# A minibinder against a Terriglobus DUF2147 protein

A methionine, flanked by a lysine and a phenylalanine, sits in a largely hydrophobic loop of the target, a DUF2147 domain-containing protein from Terriglobus. This loop and the neighboring strands form the site for a helical minibinder of 94 residues.

Target sequence: MKRVFLFFAAAAALCCTAHGQYAPAAPAQTGVLGYWSTDAGSVLHIDRCDGHVCITIVTISKKAPGVTDERNPDASLRSRPICKMAIGTDFALQDPDHAVDGKIYDPESGKTYKAAMTSEGNALHLRGYIGIKMFGRTETWQRTTGQYATCEGTTRR

Starting binder: DDDEEDVNEEDKQIIIKMIIKGLRKNPKAFTDKAFAALESGMGNPLKDAKIFLRLLKRARKRDPKLAKEINKIMKRTRKVIARLKKEEAAKKKQ

Predicted starting complex, target first:
Amino acid sequence: MKRVFLFFAAAAALCCTAHGQYAPAAPAQTGVLGYWSTDAGSVLHIDRCDGHVCITIVTISKKAPGVTDERNPDASLRSRPICKMAIGTDFALQDPDHAVDGKIYDPESGKTYKAAMTSEGNALHLRGYIGIKMFGRTETWQRTTGQYATCEGTTRR
Amino acid sequence: DDDEEDVNEEDKQIIIKMIIKGLRKNPKAFTDKAFAALESGMGNPLKDAKIFLRLLKRARKRDPKLAKEINKIMKRTRKVIARLKKEEAAKKKQ
């Protein structure tokens, strides 16, 4: 198990130009819900979806290797954009600070892992694992309450 | 006492292969990483340790050449289980 469960250090493909390609400041939130930044600079939105909790990419990191889902094991999906992709699904919200038994997709590796999340104030601990949490790795994301660049206007690739 | 089985068979097979591959490559590194993860405390370490013990038994059966290393890890895992059960019982008395 040498490979880090990278929830991606994806290179950003940013559109040129448009001032005003920023979302309004995210509302103040507590618990796992809200907007979160990865160390690599991607921004993720965690919200309720279809009776569960989901994770959606709302900004691709400038460090992303590409803007399409080219590593997906399903060849028919490889041209789809990574931006606005729901990479986390099926999380069961146990309480505001804990979501468990979900799945997370890593576009960099094309692999899907079981996942759980724990929030501590402005930090989110996302554990991706195979089988039991012992065979996994934890990423820590920081809550984003300010403006962030949106996916709209991205024209590269 | 009933540890509900929430690990599907596909994941169990992946873990067994990871145990065997890790022990063939570097037994000390695999063991240290496994127990550091188990002792990190996230989730339910007692449940995870019990599942790990069962998967170690299956890995030993699949690759008997690793039995010496696997038996050492199983002995250590049993000690962790005993400690965690004692800690759990103490919390219930409070």
């Amino acid at each position: 198990m040498k490979r880090v469960f990278l929830f991606f250090a994806a290179a950003a493909a940013l559109c040129c130009t448009a001032h005003g390609q920023y979302a309004p400041a995210a509302p103040a939130q507590t618990g796992v819900l809200g907007y979160w930044s990865t160390d690599a600079g991607s921004v993720l939105h965690i919200d309720r979806c279809d009776g569960h909790v989901c994770i959606t990419i709302v900004t691709i990191s400038k460090k992303a290797p590409g803007v399409t889902d080219e590593r997906n094991p399903d060849a028919s999906l490889r041209s789809r954009p990574i931006c606005k992709m729901a990479i986390g699904t099926d999380f069961a919200l146990q309480d505001p600070d804990h979501a468990v038994d979900g799945k997370i997709y890593d576009p960099e590796s094309g692999k899907t892992y079981k996942a759980a999340m724990t929030s501590e104030g402005n930090a989110l601990h996302l554990r991706g694992y195979i089988g039991i949490k012992m065979f996994g790795r934890t990423e820590t994301w920081q809550r984003t309450t300010g403006q962030y660049a949106t996916c709209e206007g991205t024209t590269r690739r | 006492d009933d540890d509900e089985e929430d690990v599907n068979e596909e994941d169990k097979q992946i873990i067994i292969k990871m145990i065997i591959k890790g022990l063939r490559k570097n037994p000390k590194a695999f063991t240290d990483k496994a127990f550091a993860a188990l002792e990190s405390g996230m989730g339910n370490p007692l449940k995870d340790a019990k599942i790990f013990l069962r998967l170690l038994k299956r890995a030993r059966k699949r690759d008997p050449k690793l039995a010496k290393e696997i038996n050492k890890i199983m002995k250590r895992t049993r000690k962790v289980i005993a400690r965690l059960k004692k800690e759990e019982a103490a919390k219930k008395k409070q």

All structures and shifts in binding described here are computed, and none has been checked by measurement.

At the start, target Met134 lies against binder Ala37 and Leu38 of helix 2 and Phe52 of helix 3. Target Phe135 meets binder Ile15, Met18, Phe30 and Phe52, while helix 1 covers target Ile130 and helix 3 covers target Ile132. Each variant is built on the best design so far, the incumbent, and judged against it.

## Helix 2 and the loop after it

A34K in the binder, compared with the starting design, produces tighter predicted binding. Ala34 in helix 2 only grazes target Met134, whereas lysine rests against it, probably using the hydrocarbon part of its long side chain. Binder Phe30 also reaches Met134 as Ala37 eases away, and binder Met42 gains contact with target Ala116 and a backbone hydrogen bond to target Lys133. The benefit may therefore be spread over several positions. A34K is kept.

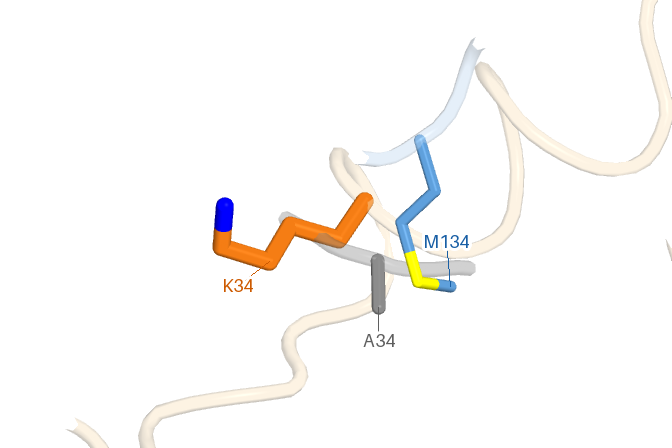
A34K beside target Met134, with the old binder laid onto the new pose, the old side chain in gray, the new in orange and the target in blue. The close-ups each come from a single predicted structure, whose polar contacts are dashed; the text goes by what most predictions agree on, which may be fewer bonds.

With A37L and G41K, the binder is predicted to grip the target better. Leu37 in helix 2 settles against target Arg127 and Met134, which alanine only brushes. In the following loop, Lys41 makes a backbone hydrogen bond to target Gln94, where glycine has no lasting contact, and binder Gly43 gains one too. Fuller packing and a better anchored loop are both plausible causes, and the variant does not separate them. Both edits join the incumbent.

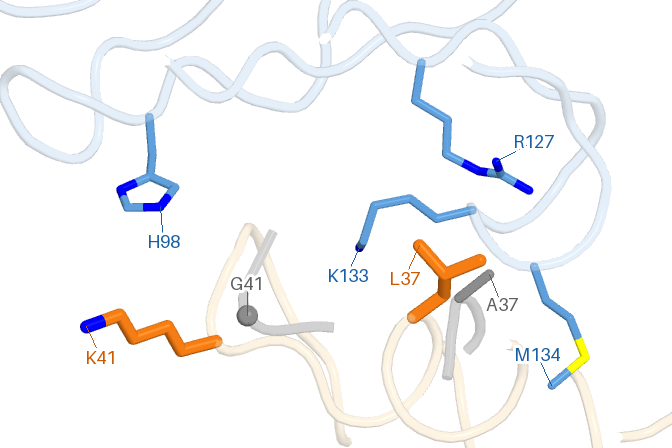
A37L and G41K with target His98, Arg127, Lys133 and Met134.

## Helices 1 and 2 and the N-terminal loop

Following D11L and F35S, the binder is expected to bind far less tightly. Asp11 in helix 1 leans on target Ile130, but leucine finds no steady partner. Position 35 in helix 2 hardly reaches target Met134 as either residue, yet binder Lys34 loses its packing on Met134 and Leu37 leaves target Arg127. Removing the aromatic ring may unsettle helix 2, though either edit could be responsible. Neither is kept.

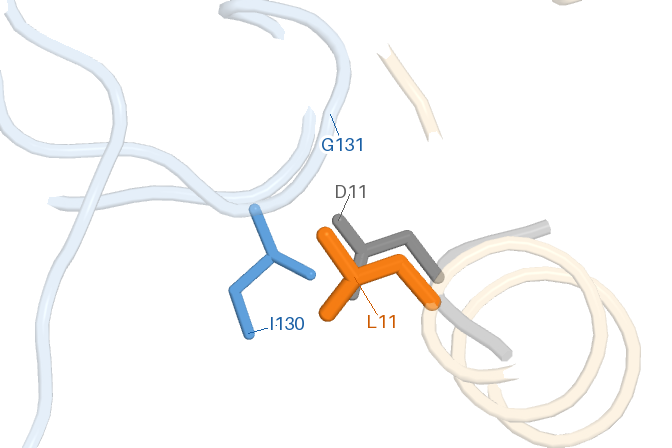
D11L near target Ile130 and Gly131.

If D6W is tested, it should come out level with the incumbent. In the N-terminal loop, Asp6 forms a salt bridge with target Lys114, and tryptophan replaces it with a backbone hydrogen bond to the same residue. Binder Ile51 also slips off target Ile132. The charge pair seems to be worth little, as is common where water competes for it. Asp6 stays.

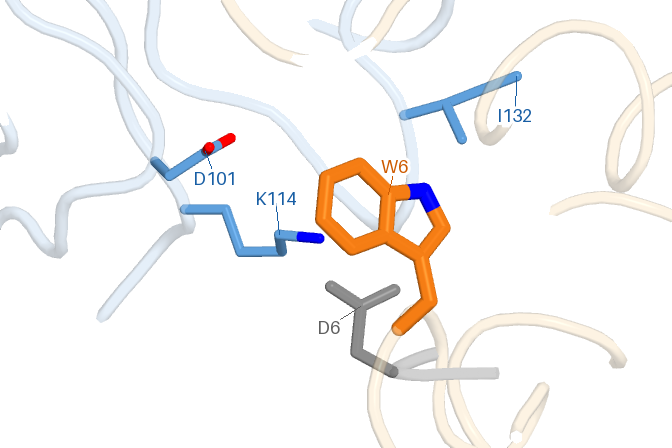
D6W with target Asp101, Lys114 and Ile132.

## Around target Met134

F52I, compared with the incumbent, produces looser binding in the model. From helix 3, both side chains touch target Ile132, Met134 and Phe135, but the variant loses the contact between binder Leu37 and Met134. A smaller, branched side chain probably fills this hydrophobic space less well than a flat ring, even with the same partners. Phe52 is retained.

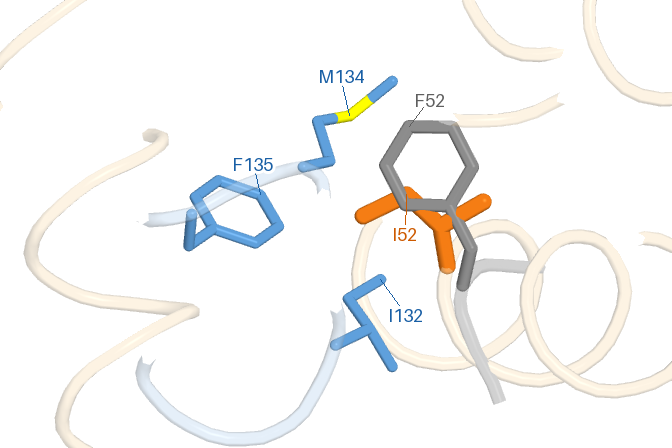
F52I against target Ile132, Met134 and Phe135.

With L38W, the modelled grip on the target is worse. Tryptophan in helix 2 lies on target Met134, as leucine does. Binder Asp48 gains a hydrogen bond to the backbone of target Lys133, while Gly43 loses its backbone bond to target Gln94. The bulky ring may shift the adjacent binder loop, and the edit is dropped.

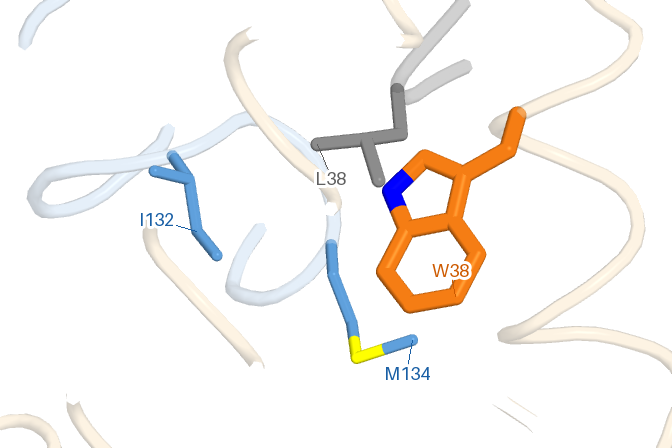
L38W beside target Ile132 and Met134.

## Along the target loop, from Ile130 to Phe135

Following V7T, the binder is expected to bind about as tightly as the incumbent. Valine and threonine have similar shapes, and each sits against target Gly131 from the N-terminal loop. The added hydroxyl appears to be tolerated without offering anything new. Val7 stays.

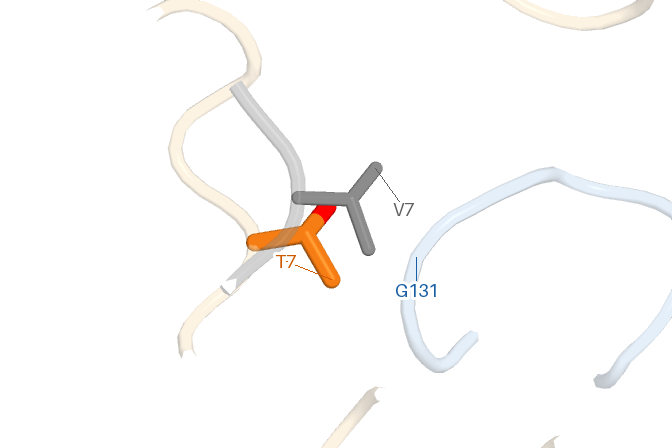
V7T next to target Gly131.

A variant carrying I19L and K34A is predicted to come out far behind the incumbent. Leu19 in helix 1 keeps the contact with target Phe135, and Ala34 still meets target Met134, but binder Lys33 now lies near the like charge of target Arg127. Undoing the helpful A34K edit probably costs something. Repulsion and the altered branching at position 19 may add to that, in unknown shares. Both edits are discarded.

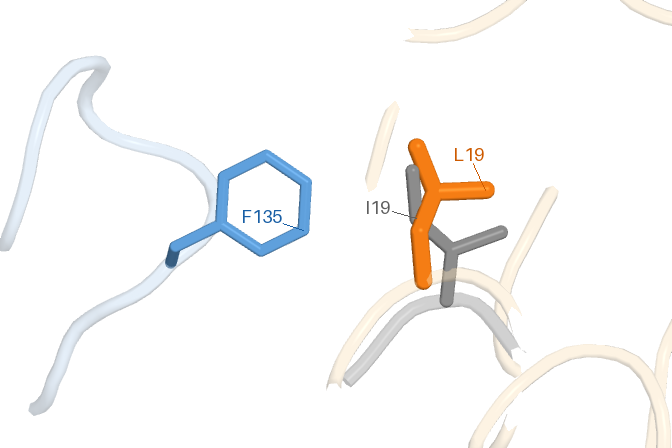
I19L beside target Phe135.

D11S, set against the incumbent, produces roughly equivalent computed binding. The shorter serine only skims target Ile130, where aspartate rests on it. Neither that contact nor the negative charge seems essential. The earlier loss with D11L and F35S therefore more likely reflects the introduced leucine, the change at position 35, or both. Asp11 remains.

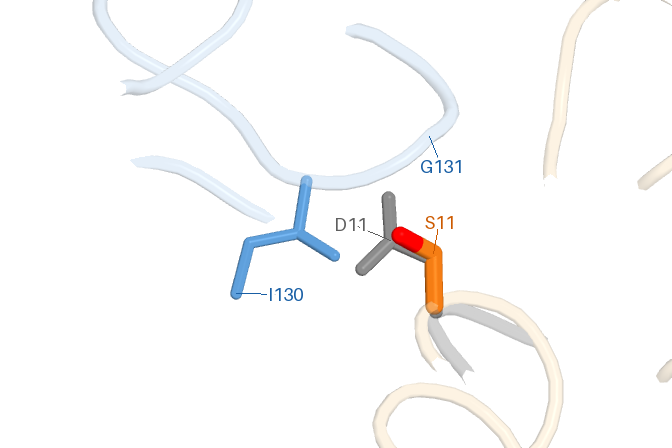
D11S with target Ile130 and Gly131.

## The strand-facing loop and the binder helices

With K41M, the binder is predicted to hold the target less well. The backbone hydrogen bond from Lys41 to target Gln94 fades to a glancing contact, and binder Leu37 comes off target Met134. Methionine has similar reach but no charge, so lysine may favor a loop conformation that presents the backbone to Gln94. Lys41 is retained.

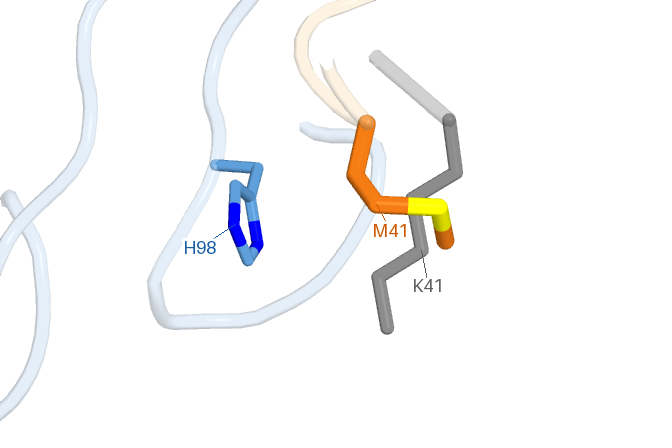
K41M near target His98.

Following G43F and L84M, binding is expected to be less tight. Phe43 lies against target Val100, Ala116 and Lys133 but gives up the backbone bond to target Gln94. Binder Met42 loses its backbone bond to Lys133 and Leu37 leaves target Met134, although Asp48 gains a bond to the Lys133 backbone. Position 84 in helix 4 makes no stable target contact either way. The new packing apparently fails to repay the disturbance to the loop, though an indirect effect of L84M is possible. Neither edit is kept.

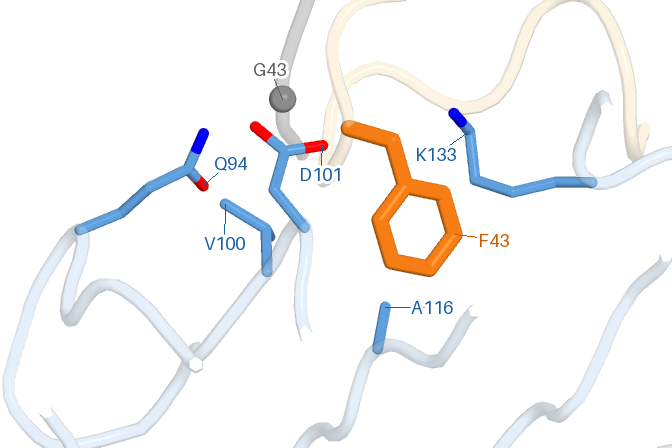
G43F among target Gln94, Val100, Ala116 and Lys133.

If K34M and M42E are tested together, the prediction puts them behind the incumbent. Binder Met34 adds target Phe135 to its contact with Met134. Glu42 keeps the backbone bond to target Lys133 but trades packing on target His98, Val100, Ala116 and Lys133 for a hydrogen bond to target Thr118. Binder Leu37 and Ser40 gain hydrogen bonds to Lys133, while Asp48 loses its salt bridge to it and Phe30 parts from Met134. Placing a carboxylate on a partly nonpolar patch may be costly, but neither edit is isolated. Both are dropped.

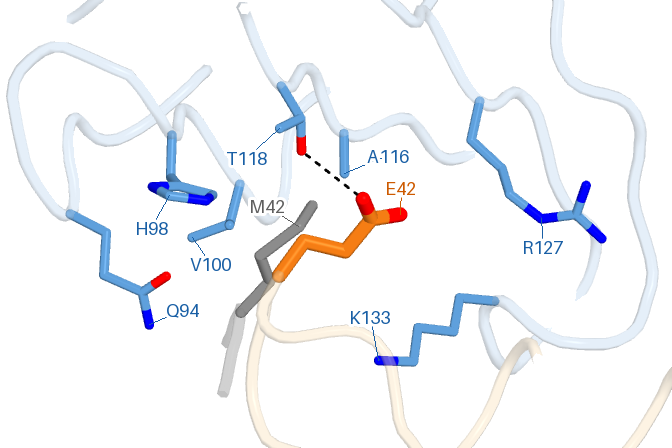
M42E with target His98, Val100, Ala116, Thr118 and Lys133.

F35W, compared with the incumbent, produces looser predicted binding. Phe35 scarcely reaches target Met134, and tryptophan has no persistent target contact, so the contacts do little to explain the result. Phenylalanine may instead support the binder's own fold, and it stays.

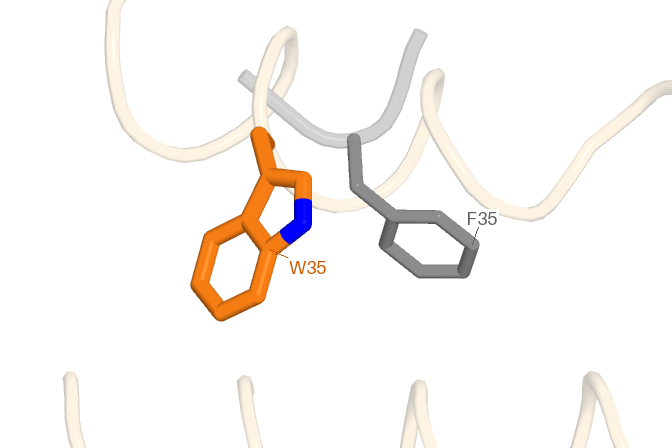
F35W with the old binder laid onto the new pose and no target residue near enough to draw.

With M42V, the binder grips the target better in the model. Valine keeps the packing on target His98 and the backbone bond to target Lys133, while shedding methionine's packing on Val100, Ala116 and Lys133. The gain is not evident from these contacts. A compact side chain branched close to the backbone may steady the loop, and it has less freedom to lose on binding. M42V enters the incumbent.

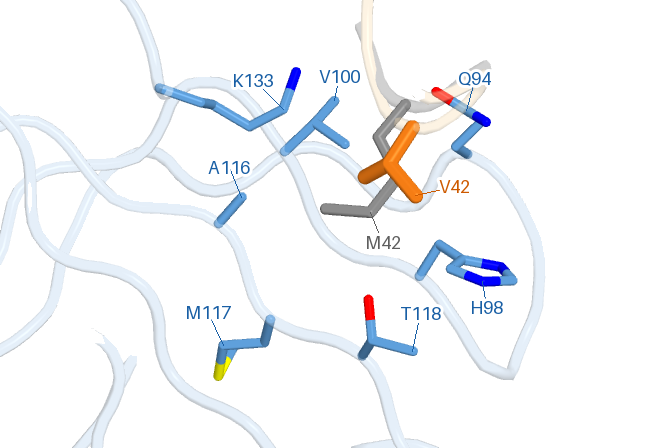
M42V with target His98, Val100, Ala116 and Lys133.

Following F35V and V42H, the binder is predicted to bind far less tightly. His42 retains valine's contacts and adds a hydrogen bond to target His98, while Val35 loses the faint touch on target Met134. Binder Leu37 separates from target Arg127, Lys41 loses its bond to target Gln94, and Asp48 its salt bridge to target Lys133. Either edit could displace helix 2 and its loop, at a cost the new bond seemingly cannot cover. Neither is carried forward.

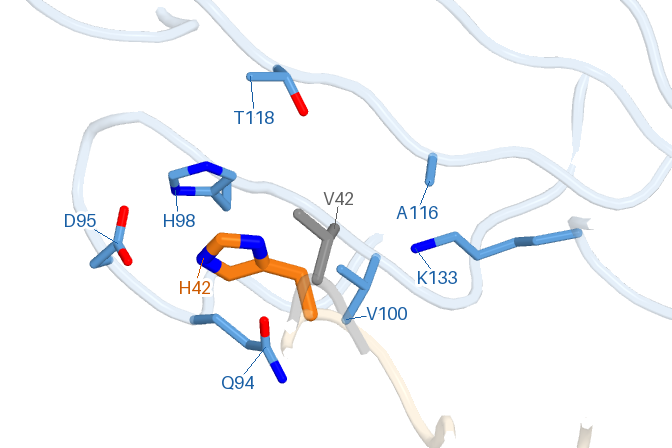
V42H with target Gln94, His98, Val100 and Lys133.

## The whole interface

The best design carries A34K, A37L, G41K and M42V. It is predicted to bind far better than the starting design, and its interface is modelled with confidence.

Final binder: DDDEEDVNEEDKQIIIKMIIKGLRKNPKAFTDKKFALLESKVGNPLKDAKIFLRLLKRARKRDPKLAKEINKIMKRTRKVIARLKKEEAAKKKQ

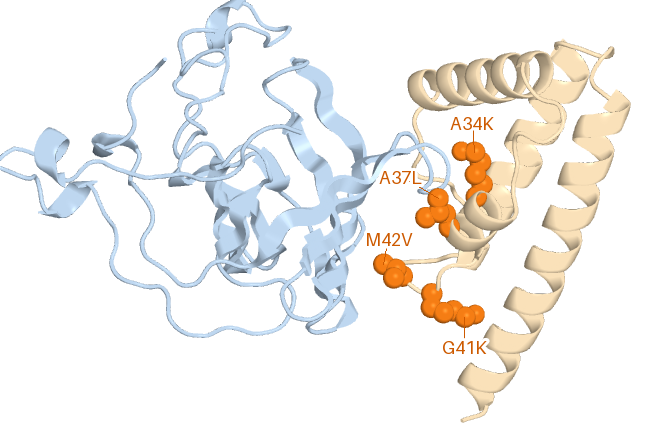
The final complex, with the target in pale blue, the binder in pale orange and the side chains that differ from the start as orange spheres.

The predictions favor a hydrophobic cradle for the target loop. Binder Phe30, Lys34, Leu37, Leu38 and Phe52 surround target Met134, with lysine preferred to alanine at 34, leucine to tryptophan at 38, and phenylalanine to isoleucine at 52. Binder Ile15, Met18 and Ile19 help enclose target Phe135, Ile51 covers target Ile132, and the acidic Asp48 pairs with target Lys133.

Facing the strands, they favor lysine at binder position 41, compact valine at 42 and glycine at 43, in a loop that makes backbone hydrogen bonds to target Gln94 and Lys133. Binder positions 6, 7 and 11 accept some substitutions without predicted gain.

The models argue against replacing binder Phe35, despite its marginal contact, and against bulky or polar additions that win a new interaction while disturbing the loop's backbone bonds or the packing around target Met134.